Student: The target is the GAF domain of mouse cGMP-dependent 3',5'-cyclic phosphodiesterase.

Target sequence: ATSLQLKVLQYLQQETQATHCCLLLVSEDNLQLSCKVIGDKVLGEEVSFPLTMGRLGQVVEDKQCIQLKDLTSDDVQQLQNMLGCELQAMLCVPVISRATDQVVALACAFNKLGGDFPTSSFTDEDEHVIQHCFHYTG

Starting minibinder: PELEEAVEEWHEFVLTGNGDDSLEEIKDLLRRLERLVRKVSDEDDRYHLSLMIKLIRDFIEEEEQQ

The two are predicted to dock like this:
């Protein structure tokens, strides 16, 4: 069955020109990030990352959007293992609950479509697209 | 507060990956968002709500075509 999450991820993939998009959900104990869906594919088994490692864990605390250049080598290796391909570009946007003011997920886009642009990276407009998909500004 | 509750429900549906069993709940949420967006004056908020509505409509349309 199709889920709303898949529709949202497909939309983000199209609008940011990303080859993959996913949501990394913050566990209730704030110790892990998990993912069941990448792009239009539901993973056979959930992938988990510990928040105690690397820059991805720090996003939960500082609430800053980050790009590939900000990641540690451990972050990059973990993401490449999840994706099954080389990570050439990345944008990570924290999804924040207005009720709790806590990060509940990381919305991520990976690698720009286009094929022939080895230096392509995500733009401020791409960040804006993801922000508007998840945040009511009030 | 009614608007904030609807937005929180949208987030829950997206983050939890709800399946077919929640289609009627999603349709109910759509009807509420469509009513509420007419009351919002802020341009950025209206853009956000309109996007949420569009994505819900696209989801429902595909589900009903299966």
């Amino acid at each position: 069955a199709t889920s709303l999450q898949l529709k949202v991820l497909q939309y983000l993939q199209q609008e940011t020109q990303a080859t993959h998009c996913c949501l990394l959900l913050v566990s209730e104990d704030n110790l892990q990030l998990s993912c069941k869906v990448i792009g239009d594919k539901v993973l056979g088994e959930e992938v988990s990352f510990p928040l105690t490692m690397g820059r991805l864990g720090q996003v939960v605390e500082d609430k800053q959007c980050i790009q590939l250049k900000d990641l540690t080598s451990d972050d990059v290796q973990q993401l490449q293992n999840m994706l099954g391909c080389e990570l050439q570009a990345m944008l990570c946007v924290p999804v924040i609950s207005r009720a709790t003011d806590q990060v509940v997920a990381l919305a991520c886009a990976f690698n720009k479509l286009g094929g022939d642009f080895p230096t392509s990276s995500f733009t401020d407009e791409d960040e804006h697209v993801i922000q508007h998909c998840f945040h009511y500004t009030g | 507060p009614e608007l904030e509750e609807a937005v929180e429900e949208w987030h829950e549906f997206v983050l939890t990956g709800n399946g077919d069993d929640s289609l009627e709940e999603i349709k109910d949420l759509l009807r509420r968002l469509e009513r509420l967006v007419r009351k919002v004056s802020d341009e950025d908020d209206r853009y956000h709500l309109s996007l949420m509505i569009k994505l819900i409509r696209d989801f429902i349309e595909e589900e009903e075509q299966q």

Tutor: All the structures and outcomes here are a model's predictions, untested by experiment.

Student: What does L51K+E62R do in the binder's third helix?

Tutor: By the model, this mutant is less likely to bind, so the starting design remains the incumbent, our best so far. Leu51 rests against the target's Tyr11 and Cys133, whereas lysine meets target His132 instead. Glu62 forms a salt bridge with target Lys7, whereas arginine only grazes target Gln14. Losing either the hydrophobic contact or the charge pair could hurt, but the two effects are not separated.

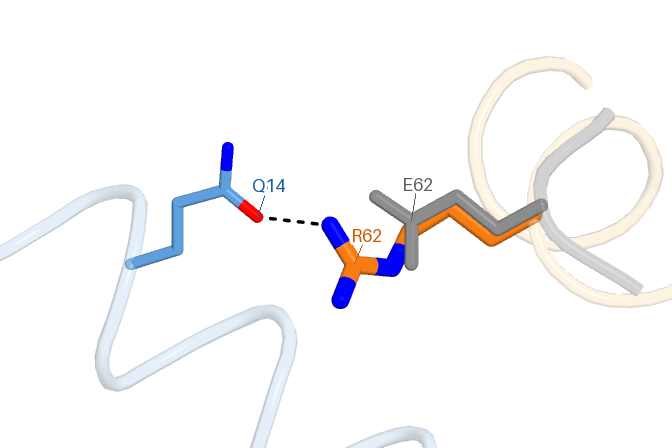
E62R near target Gln14, with the old binder overlaid on the new pose, the old side chain gray, the new one orange and target residues blue. These views use one predicted model apiece and draw its polar contacts as dashes; the description keeps to bonds found in a majority of the models.

Student: What about L15E, in the first helix?

Tutor: Binding becomes less likely in the model, and leucine stays. Leu15 lies against target Leu25 and hydrogen-bonds through its backbone to target Gln5. The mutant cannot be placed reliably, so its contacts are unknown. A charged carboxylate plausibly suits this hydrophobic strand surface poorly.

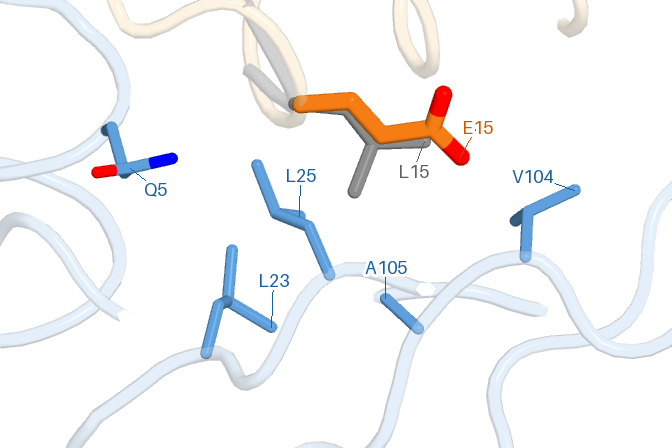
L15E with target Gln5, Leu23, Leu25, Val104 and Ala105.

Student: And reversing a charge on that helix with E8R?

Tutor: The predicted chance of binding is about the same, so the incumbent stands. Glu8 only brushes the target's Ser97, Arg98 and Ala99, and arginine finds no lasting partner. In this pose there seems to be little to lose.

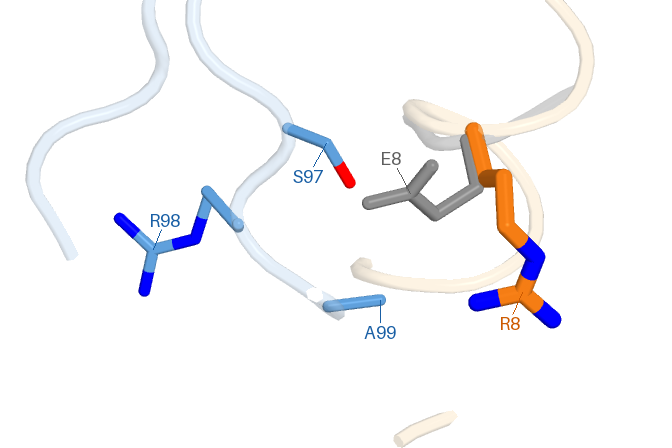
E8R beside target Ser97, Arg98 and Ala99.

Student: How does E63N fare, near the end of the third helix?

Tutor: The model finds it about as likely to bind, and it is not kept. Glutamate and asparagine both hydrogen-bond to the backbone of target Thr2, which suggests that this contact needs no negative charge.

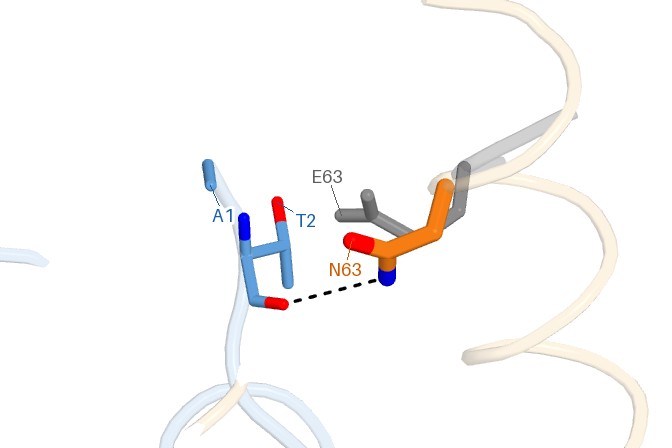
E63N with target Ala1 and Thr2.

Student: What happens with F13Q, in the first helix?

Tutor: This mutant is far more likely to bind, by the model, and becomes the incumbent. Local contacts do not explain it, since phenylalanine and glutamine both merely skim target Leu4. Elsewhere, binder Glu8 gains a hydrogen bond to target Ser97 and settles against it and Ala99, while binder Asp45 loses a hydrogen bond to target Thr137. Exchanging a bulky ring for a polar amide may let the helix sit differently, but that is an inference.

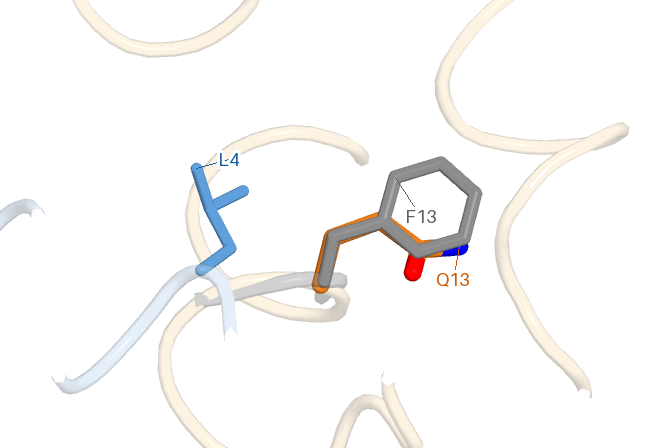
F13Q near target Leu4.

Student: With Gln13 in place, what does D45N do in the third helix?

Tutor: It leaves the modelled likelihood of binding essentially unchanged, so aspartate stays. Asp45 hydrogen-bonds to the backbone of target Thr137 and Gly138. Asparagine gives up Gly138 but bonds to both the backbone and side chain of Thr137. Nearby, binder His48 loses some backbone hydrogen bonds and gains contact with target Tyr136. The target's tail appears to accept either an acid or an amide here.

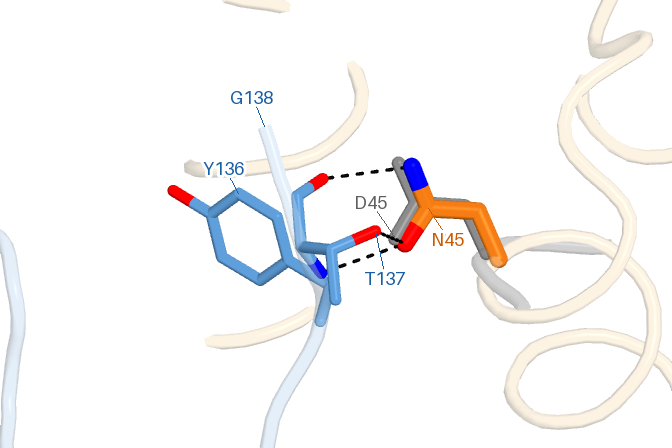
D45N with target Tyr136, Thr137 and Gly138.

Student: What about E8M+E62K, which spans the first and third helices?

Tutor: The model makes this pair less likely to bind, and both edits are dropped. In the incumbent, Glu8 hydrogen-bonds to the target's Ser97 and Arg98 backbone, while methionine retains only contact with target Ala99. Glu62 bonds to target Thr2 and pairs with target Lys7, while lysine puts a positive charge beside that same Lys7. Lost hydrogen bonds and repulsion are both reasonable causes, though neither is isolated.

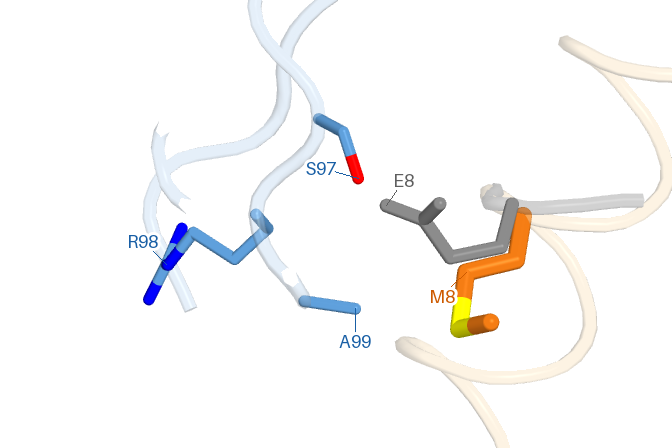
E8M beside target Ser97, Arg98 and Ala99.

Student: And E4D+H48S, on those same two helices?

Tutor: Binding is predicted to be more likely, so both edits join the incumbent. Glu4 touches target Ala99 and bonds to its backbone, whereas the shorter aspartate forms a salt bridge with target Arg98. His48 spreads across the target from His132 to His135, whereas serine keeps just a bond to the His132 backbone and contact with His135. Binder Val14 also reaches target Phe134, although binder Leu3 and Val7 leave target Tyr136. The gain could come from the new charge pair, an easier fit around serine, or both.

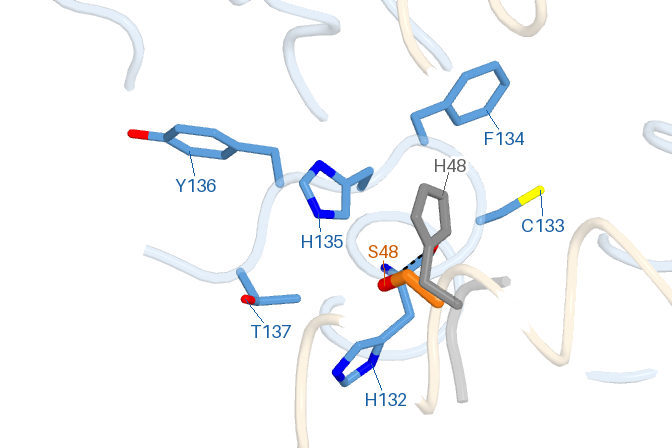
H48S with the target stretch from His132 to Thr137.

Student: What if that position shrinks again, with S48G?

Tutor: That mutant is less likely to bind, by the model, so Ser48 is retained. Serine's hydrogen bond to the backbone of target His132 disappears, and glycine hardly reaches that residue or His135. The hydroxyl probably matters, and glycine's flexibility may also weaken the binder's helix.

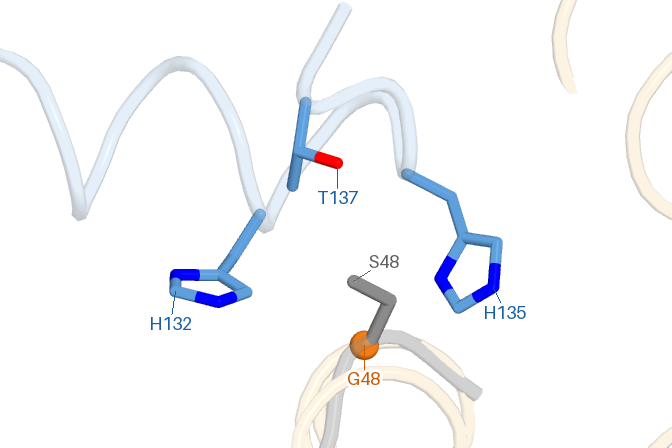
S48G with target His132, His135 and Thr137.

Student: How does V7L do in the first helix?

Tutor: It comes out about level in predicted likelihood of binding, and valine stays. Val7 sits against the target's Arg98 and His135, while leucine touches only Arg98. The larger hydrophobic side chain seems to add nothing useful.

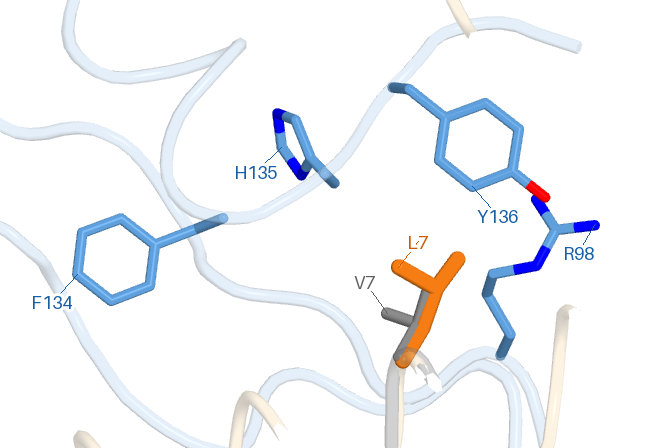
V7L with target Arg98, Phe134, His135 and Tyr136.

Student: And L3D, near the start of that helix?

Tutor: The model rates it more likely to bind, making it the new incumbent. Leu3 has only a glancing contact with target His135, and aspartate has no stable one, so the benefit looks indirect. Binder Val7 and Leu36 now meet target Tyr136, and binder His11 trades contact with target Val95 for Phe134. Aspartate often suits the beginning of a helix, where its charge complements the helix dipole, and that might contribute.

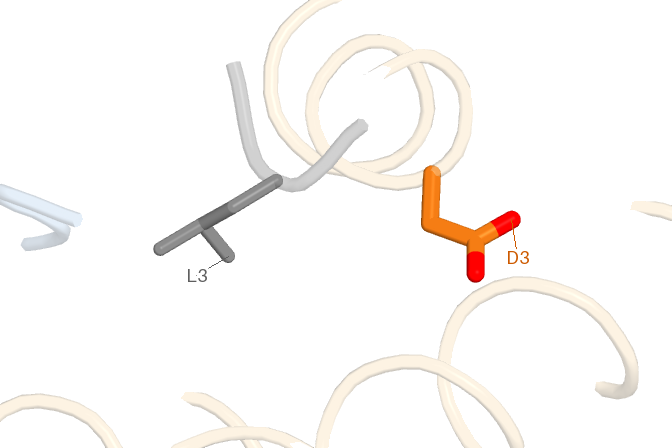
L3D with the old binder overlaid on the new pose and no target residue close enough to draw.

Student: What comes of L51A+D58E in the third helix?

Tutor: Binding is about equally likely in the model, so neither edit is carried forward. Leu51 touches the target's Tyr11, His132 and Cys133, and alanine keeps only His132. Meanwhile, Asp58 scarcely reaches target Lys7, but the longer glutamate makes a salt bridge with it. A gain may offset a loss, or both edits may matter little.

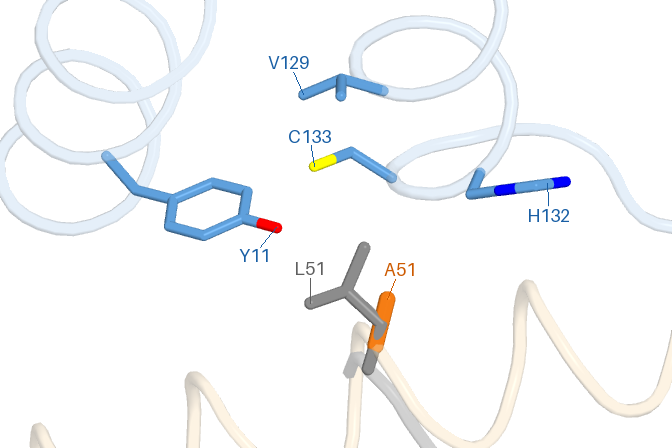
L51A with target Tyr11, Val129, His132 and Cys133.

Student: What about N18D+D20N, in the loop after the first helix?

Tutor: The computed prospect of binding hardly moves, and the incumbent is unchanged. Neither position holds on to the target before or after. The pair simply relocates a negative charge along a loop outside the interface, which fits that result.

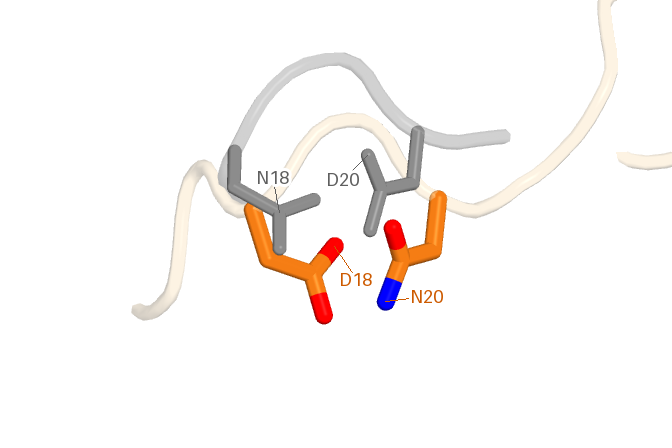
N18D+D20N, with no target residue near enough to show.

Student: What does a larger ring do in the third helix, with F59W?

Tutor: By the model, it is about as likely to bind as before, so phenylalanine remains. Phe59 lies across the target's Thr2, Ser3, Leu4 and Lys7. Tryptophan covers much the same patch and hydrogen-bonds to the Thr2 backbone, while binder Asp45 loses its bond to target His135. Either aromatic ring appears adequate.

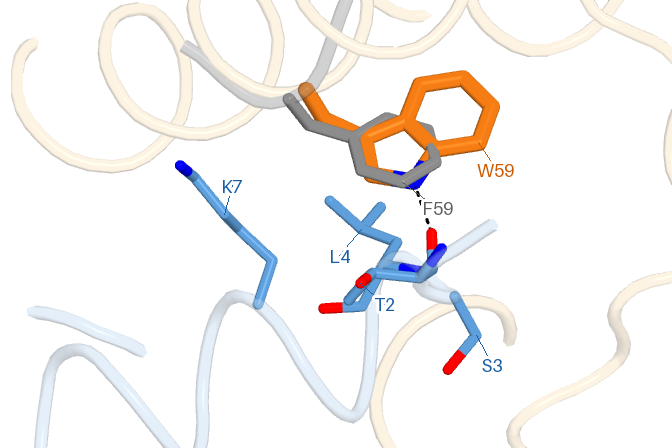
F59W against target Thr2, Ser3, Leu4 and Lys7.

Student: And H11F, in the first helix?

Tutor: This one is predicted to be less likely to bind and is set aside. His11 both leans on target Phe134 and hydrogen-bonds to its backbone. Phenylalanine preserves the contact but has no ring nitrogen to make the bond. Binder Leu15 also loses target Ala105, and binder Val40 loses target Tyr136. The site seems to need a polar anchor as well as a ring.

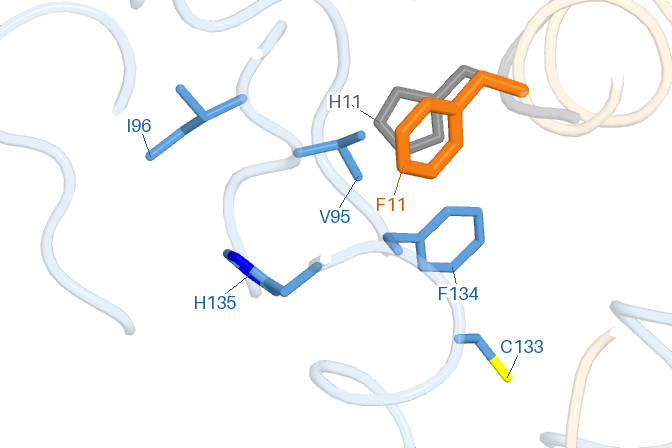
H11F with target Val95, Ile96, Cys133, Phe134 and His135.

Student: How does Y47R fare in the third helix?

Tutor: The model sees no real change in the chance of binding, and tyrosine stays. Both side chains rest against target His132, so this contact apparently does not require an aromatic ring.

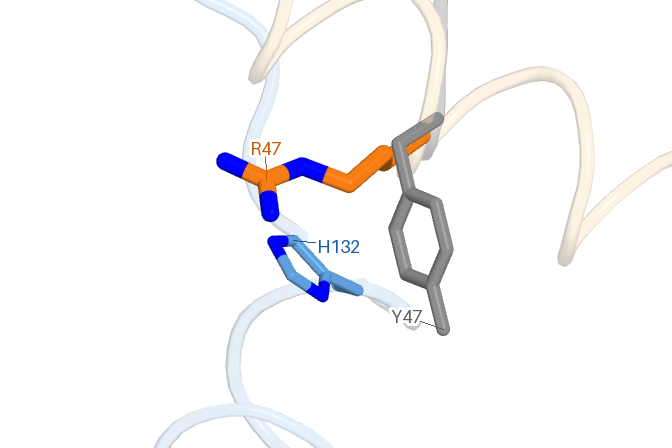
Y47R beside target His132.

Student: Which design comes out best overall?

Tutor: The incumbent carrying L3D+E4D+F13Q+H48S. By the model, it is far more likely to bind than the starting design, and its interface is predicted with confidence.

Final sequence: PEDDEAVEEWHEQVLTGNGDDSLEEIKDLLRRLERLVRKVSDEDDRYSLSLMIKLIRDFIEEEEQQ

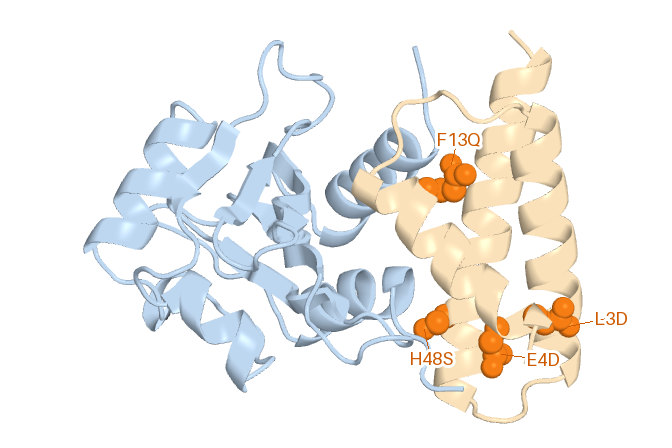
The whole final complex, with the target pale blue, the binder pale orange and side chains that differ from the start as orange spheres.

Student: So what does this target want from a binder?

Tutor: The predictions favor hydrophobic cover for the target's Leu4, Val8 and Tyr11, supplied by binder Trp10, Val14, Leu51, Leu55, Ile56 and an aromatic residue at 59. Binder Leu15 covers the target's Leu23, Leu25 and Ala105, while binder Val7, Leu36, Val40 and Leu49 surround target Tyr136.

They also favor polar side chains that bond to the target's backbone between His132 and Gly138: histidine at binder position 11, serine at 48, and aspartate or asparagine at 45. Binder Glu62 complements target Lys7. Binder Asp4 ends up hydrogen-bonded to target Tyr136, so its earlier salt bridge is not a fixed feature. At binder positions 3 and 13, which make little direct contact, aspartate and glutamine are preferred to the original hydrophobic residues.

The predictions argue against an acid at binder position 15, phenylalanine at 11 and glycine at 48. A positive charge at 62 also looks unfavorable, though that evidence comes only from paired edits.